Side-chain preferences of a minibinder against thioredoxin-dependent peroxiredoxin

The target is a thioredoxin-dependent peroxiredoxin, an enzyme that reduces peroxides. The site is made mostly of loops: a largely basic stretch that also carries a leucine and a methionine, a nearby pair of leucines, and two threonines at the start of a helix. The binder is a helical miniprotein of 87 residues. All structures and binding effects described here come from prediction, and none from measurement.

Target sequence: MGDLELGDPAPDFTLEGTDGPFTLSEHRGERVVLLFYPGDDTTVCTKQFCAYRDAGDEVAQLDATLVGISTKDASSKAAFRAKYGLTTELLADPDADVAKAYGVYAKRLHMTKRTVFIVDAEGKIAHKHANPLSLSFDGVEDLRAALAEVPARASRGQ

Starting binder sequence: SNFKRAIVKKMAKILYKKHFKDSPEAKKQYKRIMKEVDKHPKLVDALYKKVEMFDKNADDDDDDEDDQERAMFSKMIEIVIDFLAQQ

A model of the two together, with the target as the first chain:
């Protein structure tokens, strides 16, 4: 049961983050972009989160909550964010329980694979993308294109 | 050593041919691995440590063998990229 499909309920979780505890189910009513990544302070991961930092207002205009998730502990996340002045919230998954629940844990390597999920306003998986070599990352334009396919708010019963 | 380098090259070749032979970008990266391991003993050591970890964990009850192998190739490329960025 490792793979999530579009339309599946996104597994709920609570992780410590650079902006405090993050619980996915508390974000119903908005879209959440889950940015699973292999580890802090590597060339590709640094480029990824620096690109979001540098995009500033363009990230805000996505109108979605972005969080990065990898296996390093909370102090490592804080250090990585401070070292590069990053603006994206980073969540610590030290036991890899969330990566395993999302089917993105490379257990032979003890690391999280670079994978983007979008959770829609109803808490369902609406998008999943992994680059074939995991060497490139989804930039702001890629995230914008993916979000364009996902309703910004849950439907309201009238 | 020559032994470690041979093992690293064998792993890269197997993973590339099994999963990425139709990818021009992966071919470029595979050739980079093969070239740079001839030049840099410390790079060989770093890659060999990851080969050891990957082989040691091979007996897990995991149905995602192909995904694990693709992740290993990507990790080998990332190690080369990080190494070269620090030279």

At the start, the binder's helix 2 and the loop before it meet target Leu133 and Leu135, while helix 3 lies along target Arg108 and Leu109. Helix 4 spans the site from target Lys107 to Thr43. Every mutation is in the binder, and each round is compared with the baseline, the best design up to that point.

Round 1 combines Phe20Pro and Glu78Asp, and computed binding goes down sharply. In the baseline, loop residue Phe20 rests against target Leu133, and Glu78 in helix 4 hydrogen-bonds to target Thr42. The variant cannot be placed on the target with confidence. Proline may remove hydrophobic cover and aspartate may be too short, but their effects cannot be separated.

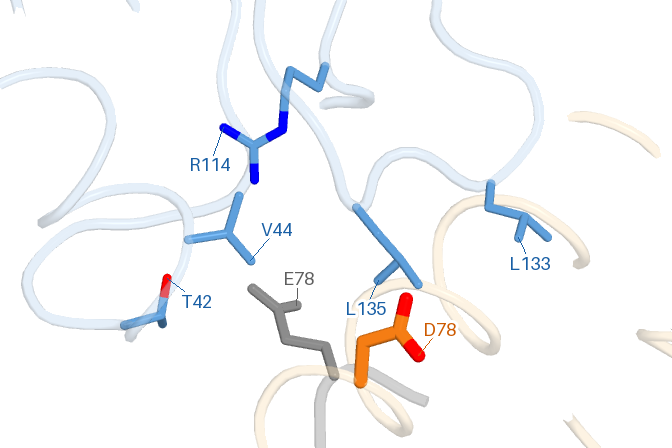
Glu78Asp laid onto the earlier design's pose near target Thr42 and Arg114, with the old side chain gray, the new one orange and target residues blue. Here and below, any dashes link polar atoms that lie close in one sampled model; some don't hold up in repeat predictions, and the text doesn't count them.

With Gln68Glu in round 2, computed binding goes up. This helix 4 position keeps its contacts with target Ala106 and Arg108 and its hydrogen bonds to the backbone of Lys107 and Arg108, and now also lies against Lys107. The salt bridge to that lysine passes from binder Asp62 to Asp59. A negative charge probably suits this basic loop. The variant becomes the baseline.

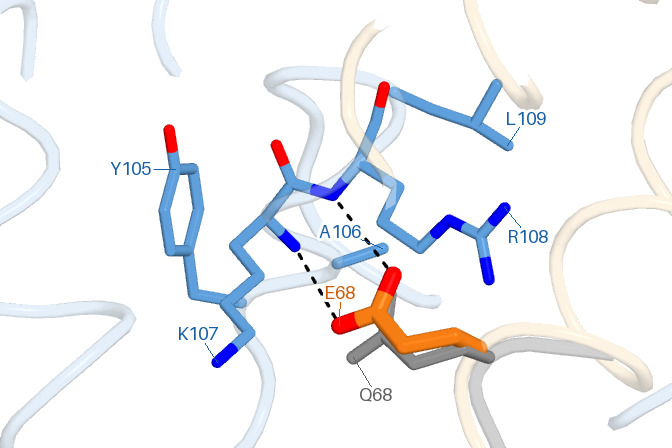
Gln68Glu beside target Ala106, Lys107 and Arg108.

Round 3 pairs Asp67Asn with Glu78Ile, both in helix 4, and computed binding goes down. Position 67 trades a salt bridge with target Lys113 for a hydrogen bond. Position 78 gives up its hydrogen bond to target Thr42 and touches Pro38 instead. Either weakened polar link could be responsible, and neither mutation is kept.

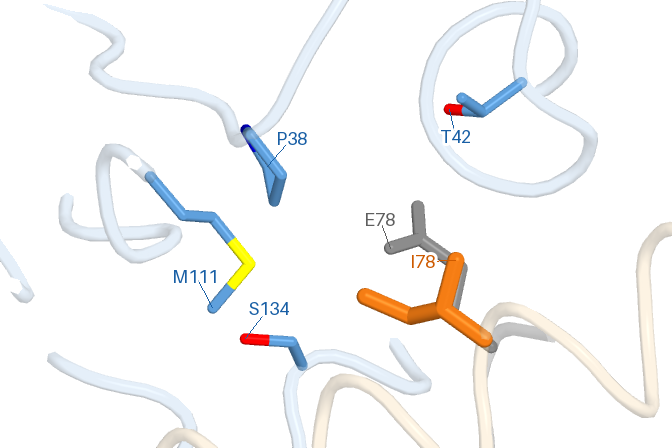
Glu78Ile near target Pro38 and Thr42.

Computed binding goes down steeply in round 4, with Ala26Phe. The alanine in helix 2 sits directly against target Leu133, and with phenylalanine no reliable binding arrangement emerges. The likely reason is that an aromatic ring cannot fit where a methyl group already reaches the target.

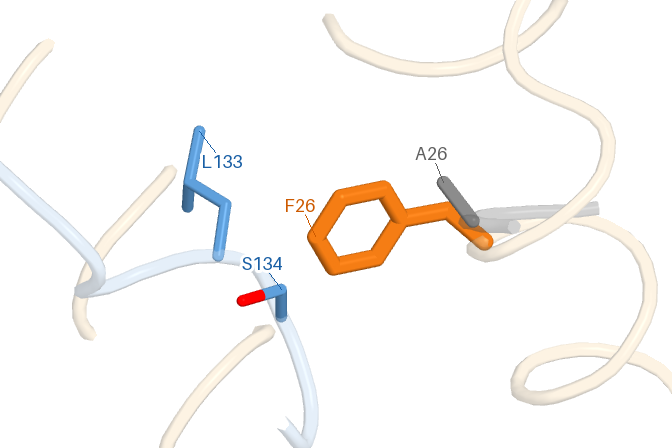
Ala26Phe near target Leu133 and Ser134.

Round 5 introduces Asp55Pro and Ala71Ser, and computed binding goes down. Ser71 in helix 4 only grazes the target, as the alanine did. Position 55 gains a backbone hydrogen bond to target Arg108, but neighbouring Phe54 loses its own, and binder Met53 leaves target Leu109 and His110. Proline may distort helix 3, although the serine could also contribute.

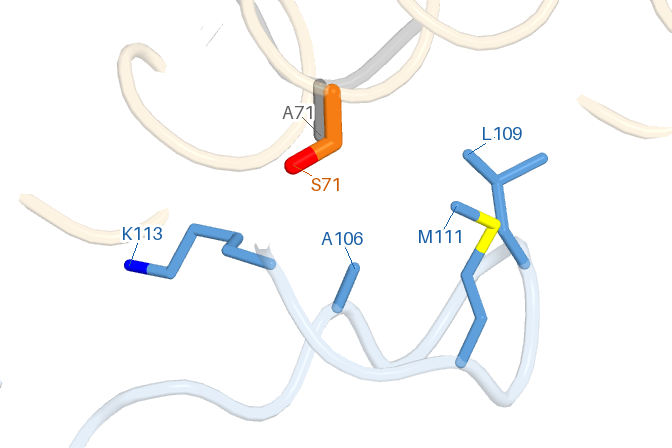
Ala71Ser near target Ala106, Leu109, Met111 and Lys113.

For Glu65Tyr and Ala85Asn in round 6, computed binding is essentially unchanged. They lie at opposite ends of helix 4, where the original residues made little or no contact. Tyr65 brushes target Arg108 and Asn85 hydrogen-bonds to target Thr43, while binder Asp67 loses its salt bridge to target Lys113. Gains and losses may cancel, and the baseline stays.

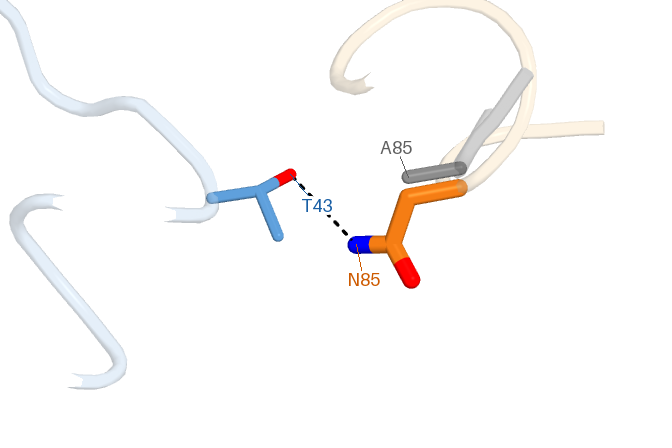
Ala85Asn beside target Thr43.

Round 7 brings Met53Leu and Met72Leu, and computed binding goes up. Position 53 in helix 3 still contacts target Leu109 and His110, and position 72 in helix 4 still contacts Leu109. Binder Asp62 regains its salt bridge to target Lys107. Leucine is less flexible than methionine and may fit around Leu109 at a lower entropic cost, though neither mutation is tested alone. Both are carried forward.

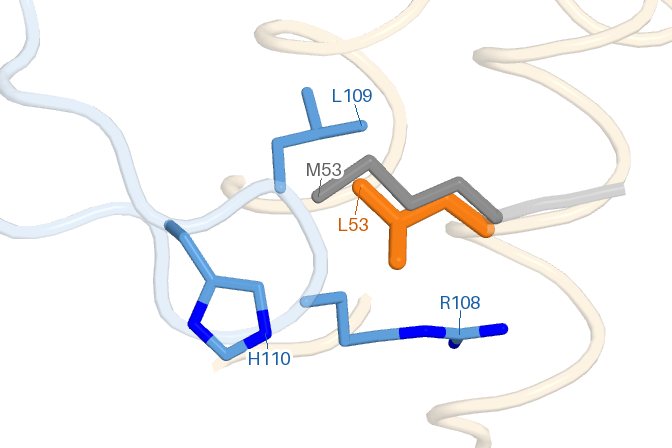
Met53Leu near target Leu109 and His110.

Asn57Val follows in round 8, where computed binding goes down. The asparagine in helix 3 hydrogen-bonds to target His110 and to the backbone of Arg108. Valine stays against Arg108 but can bond only through its own backbone. The His110 link disappears, as does the salt bridge from binder Asp62, suggesting that the side-chain amide helps hold this region in place.

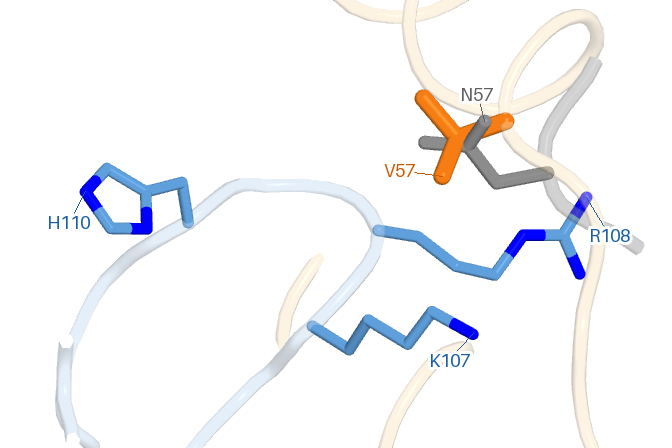
Asn57Val near target Lys107, Arg108 and His110.

In round 9, Lys75Tyr and Ala85Lys are made together in helix 4, and computed binding goes down. Tyrosine meets target Met111 as the lysine did, and position 85 remains marginal to target Thr43. Binder Glu78 loses its hydrogen bond to target Thr42, but the contacts otherwise offer little explanation.

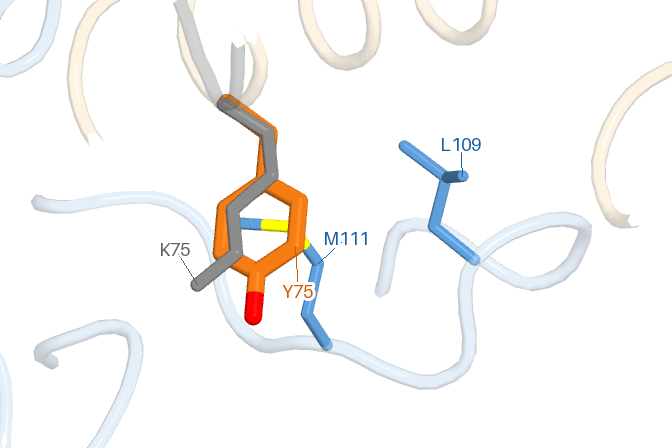
Lys75Tyr near target Leu109 and Met111.

Round 10 tests Asp82Thr, and computed binding goes down by a wide margin. Late in helix 4, the aspartate touches target Thr42 and hydrogen-bonds to both the backbone and side chain of Thr43. Threonine makes neither bond and scarcely reaches either residue. Carboxylates are good partners for the exposed backbone amides at the start of a helix, which may explain why a shorter, neutral side chain does so poorly.

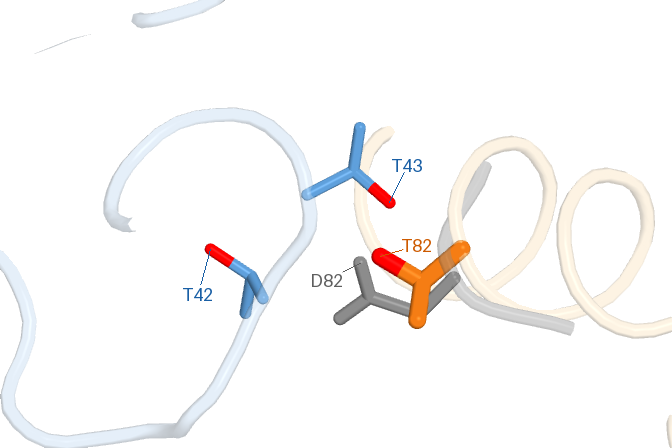
Asp82Thr beside target Thr42 and Thr43.

Under Asn57Asp and Glu68Tyr in round 11, computed binding goes down heavily. Like valine, Asp57 lacks the bond to target His110. Tyr68 lies against target Arg108 and Leu109 but loses glutamate's hydrogen bonds to the loop backbone. Binder Leu53 and Phe54 also part from Leu109, so the ring may be crowding them out, though the two mutations are confounded.

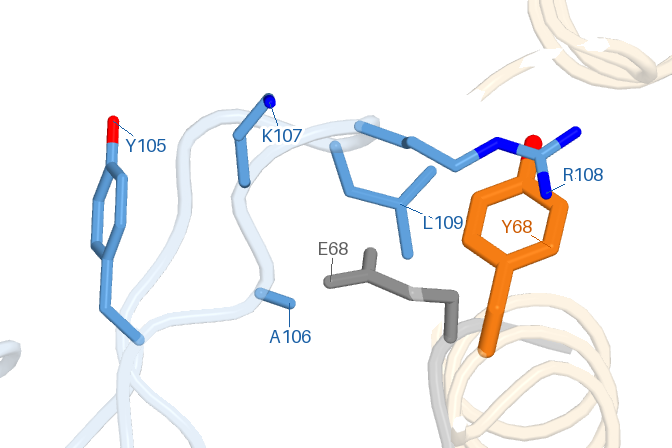
Glu68Tyr beside the target loop from Tyr105 to Leu109.

Round 12 joins Gln29Asp to Phe54Leu, and computed binding goes down markedly. Gln29 in helix 2 lies against target Leu135, which the shorter, charged aspartate hardly reaches. Leu54 in helix 3 retains phenylalanine's contacts with target Arg108 and Leu109, but binder Leu53 loses Leu109. Packing seems to loosen in two separate parts of the site.

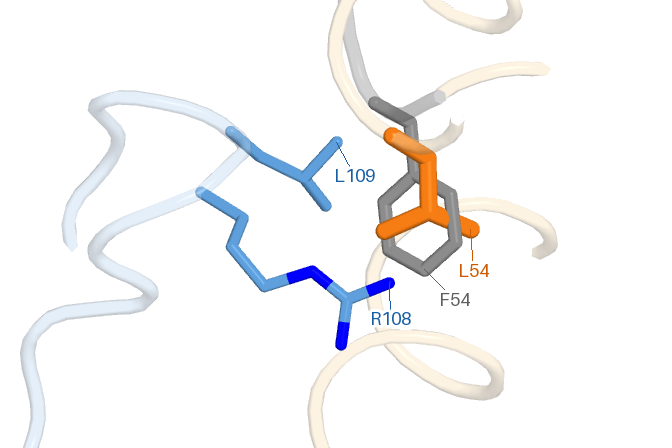
Phe54Leu beside target Arg108 and Leu109.

Computed binding goes down with Gln29Arg in round 13. Arginine preserves the contact with target Leu135, yet binder Ile81 loses that leucine and binder Glu78 loses target Ser134. Together with the aspartate variant, this hints that a neutral side chain suits this hydrophobic neighbour better than either charge.

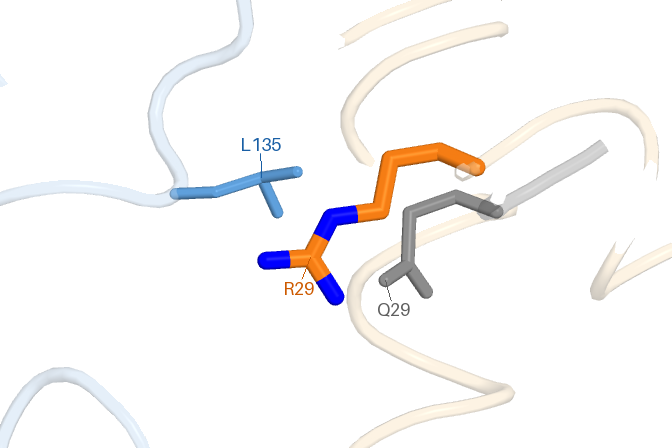
Gln29Arg beside target Leu135.

Round 14 makes Phe73Trp, and computed binding goes down. The phenylalanine in helix 4 rests on target Leu133, whereas tryptophan finds no lasting contact with the target. Binder Glu25 also loses target Leu135. The larger, fused ring system probably cannot occupy the same space.

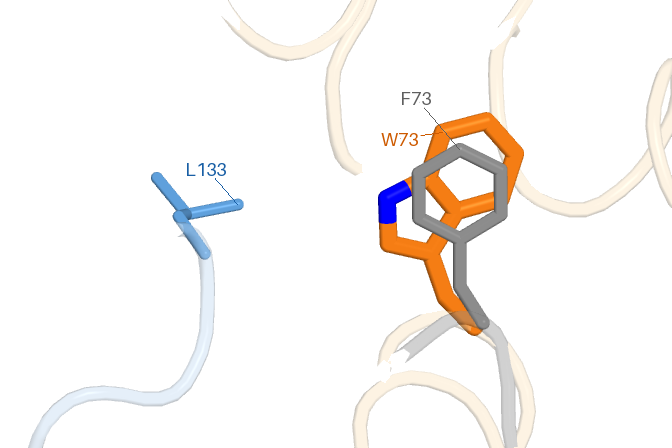
Phe73Trp near target Leu133.

When round 15 combines Asp62Trp with Glu68Gln, computed binding goes down. Loop residue 62 loses its salt bridge to target Lys107, and tryptophan offers no stable contact in return. Gln68 keeps the hydrogen bonds to the target backbone. Both mutations remove negative charge beside the basic loop, so the result agrees with round 2 without isolating either one.

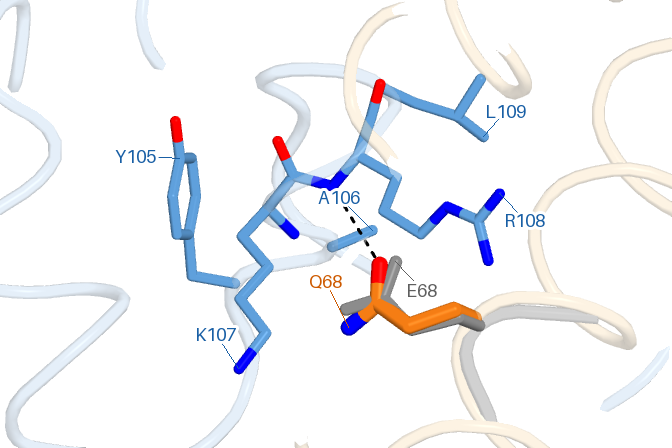
Glu68Gln near target Ala106, Lys107 and Arg108.

Round 16 applies Lys50Pro and Glu78Met, and computed binding goes up. Position 50 in helix 3 only skims target Leu109, before and after. In this baseline Glu78 hydrogen-bonds to target Thr42 and forms a salt bridge with Arg114. Methionine gives up both, keeps contact with Ser134 and reaches Pro38 and Met111. A long, flexible, nonpolar chain may fill this space better than aspartate or branched isoleucine, but each was tried alongside another mutation. Both mutations enter the baseline.

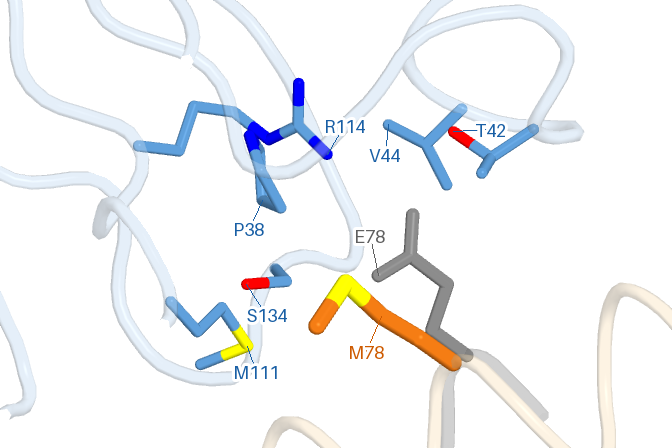
Glu78Met among target Pro38, Thr42, Met111, Arg114 and Ser134.

Ser23Ile and Phe73Tyr, in round 17, leave computed binding about level. Loop position 23 remains at the fringe of target Leu133, and Tyr73 rests on that leucine as phenylalanine did. A single six-membered ring appears to fit with or without a hydroxyl. The baseline is retained.

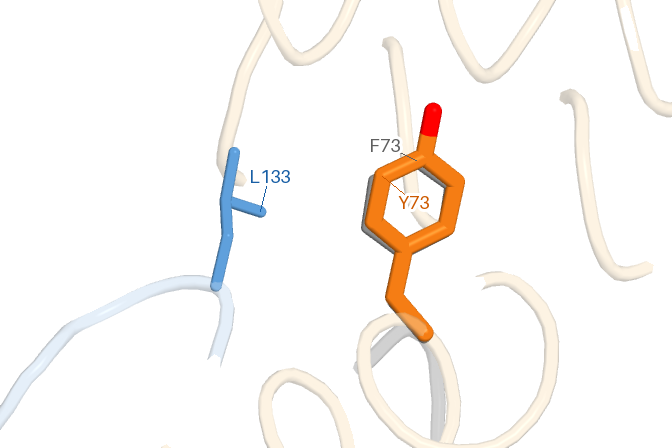
Phe73Tyr beside target Leu133.

Round 18 examines Phe54Leu alone, and computed binding goes down. Leucine still touches target Arg108 and Leu109, but the backbone hydrogen bond to Arg108 is lost, and binder Leu53 again leaves Leu109. The aromatic ring may help seat helix 3. This mutation could therefore account for part of the drop in round 12, although the baselines differ.

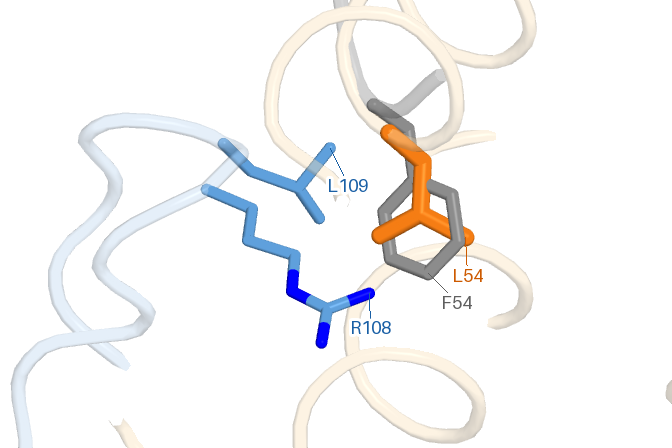
Phe54Leu near target Arg108 and Leu109.

The best design overall comes from round 16 and carries Lys50Pro, Met53Leu, Gln68Glu, Met72Leu and Glu78Met. Its computed binding is far above that of the starting design, and its interface is predicted with confidence.

Final binder sequence: SNFKRAIVKKMAKILYKKHFKDSPEAKKQYKRIMKEVDKHPKLVDALYKPVELFDKNADDDDDDEDDEERALFSKMIMIVIDFLAQQ

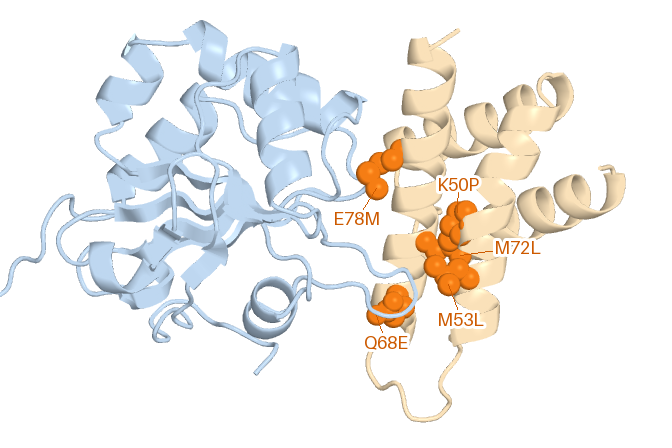
The final complex, with the target pale blue, the binder pale orange and the side chains that differ from the start as orange spheres.

Along the target's basic loop, the predictions favor a binder with Glu68 bonded to the backbone, Asp62 near Lys107, and an amide at position 57. Around target Leu109 they favor an aromatic Phe54 and, as a pair, Leu53 and Leu72. At target Leu133 and Leu135 they favor close, uncharged packing from a small Ala26, a neutral Gln29 and phenylalanine or tyrosine at 73, with Phe20 and Ile77 completing the contact. Target Thr43 is best served by the hydrogen bonds of binder Asp82, and the space between target Pro38 and Met111 appears to suit binder Met78, though it arrived together with Pro50. On these predictions, the changes to avoid are bulky rings at binder positions 26 and 68, tryptophan at 73, charge at 29, and removal of the acids at 62, 68 and 82.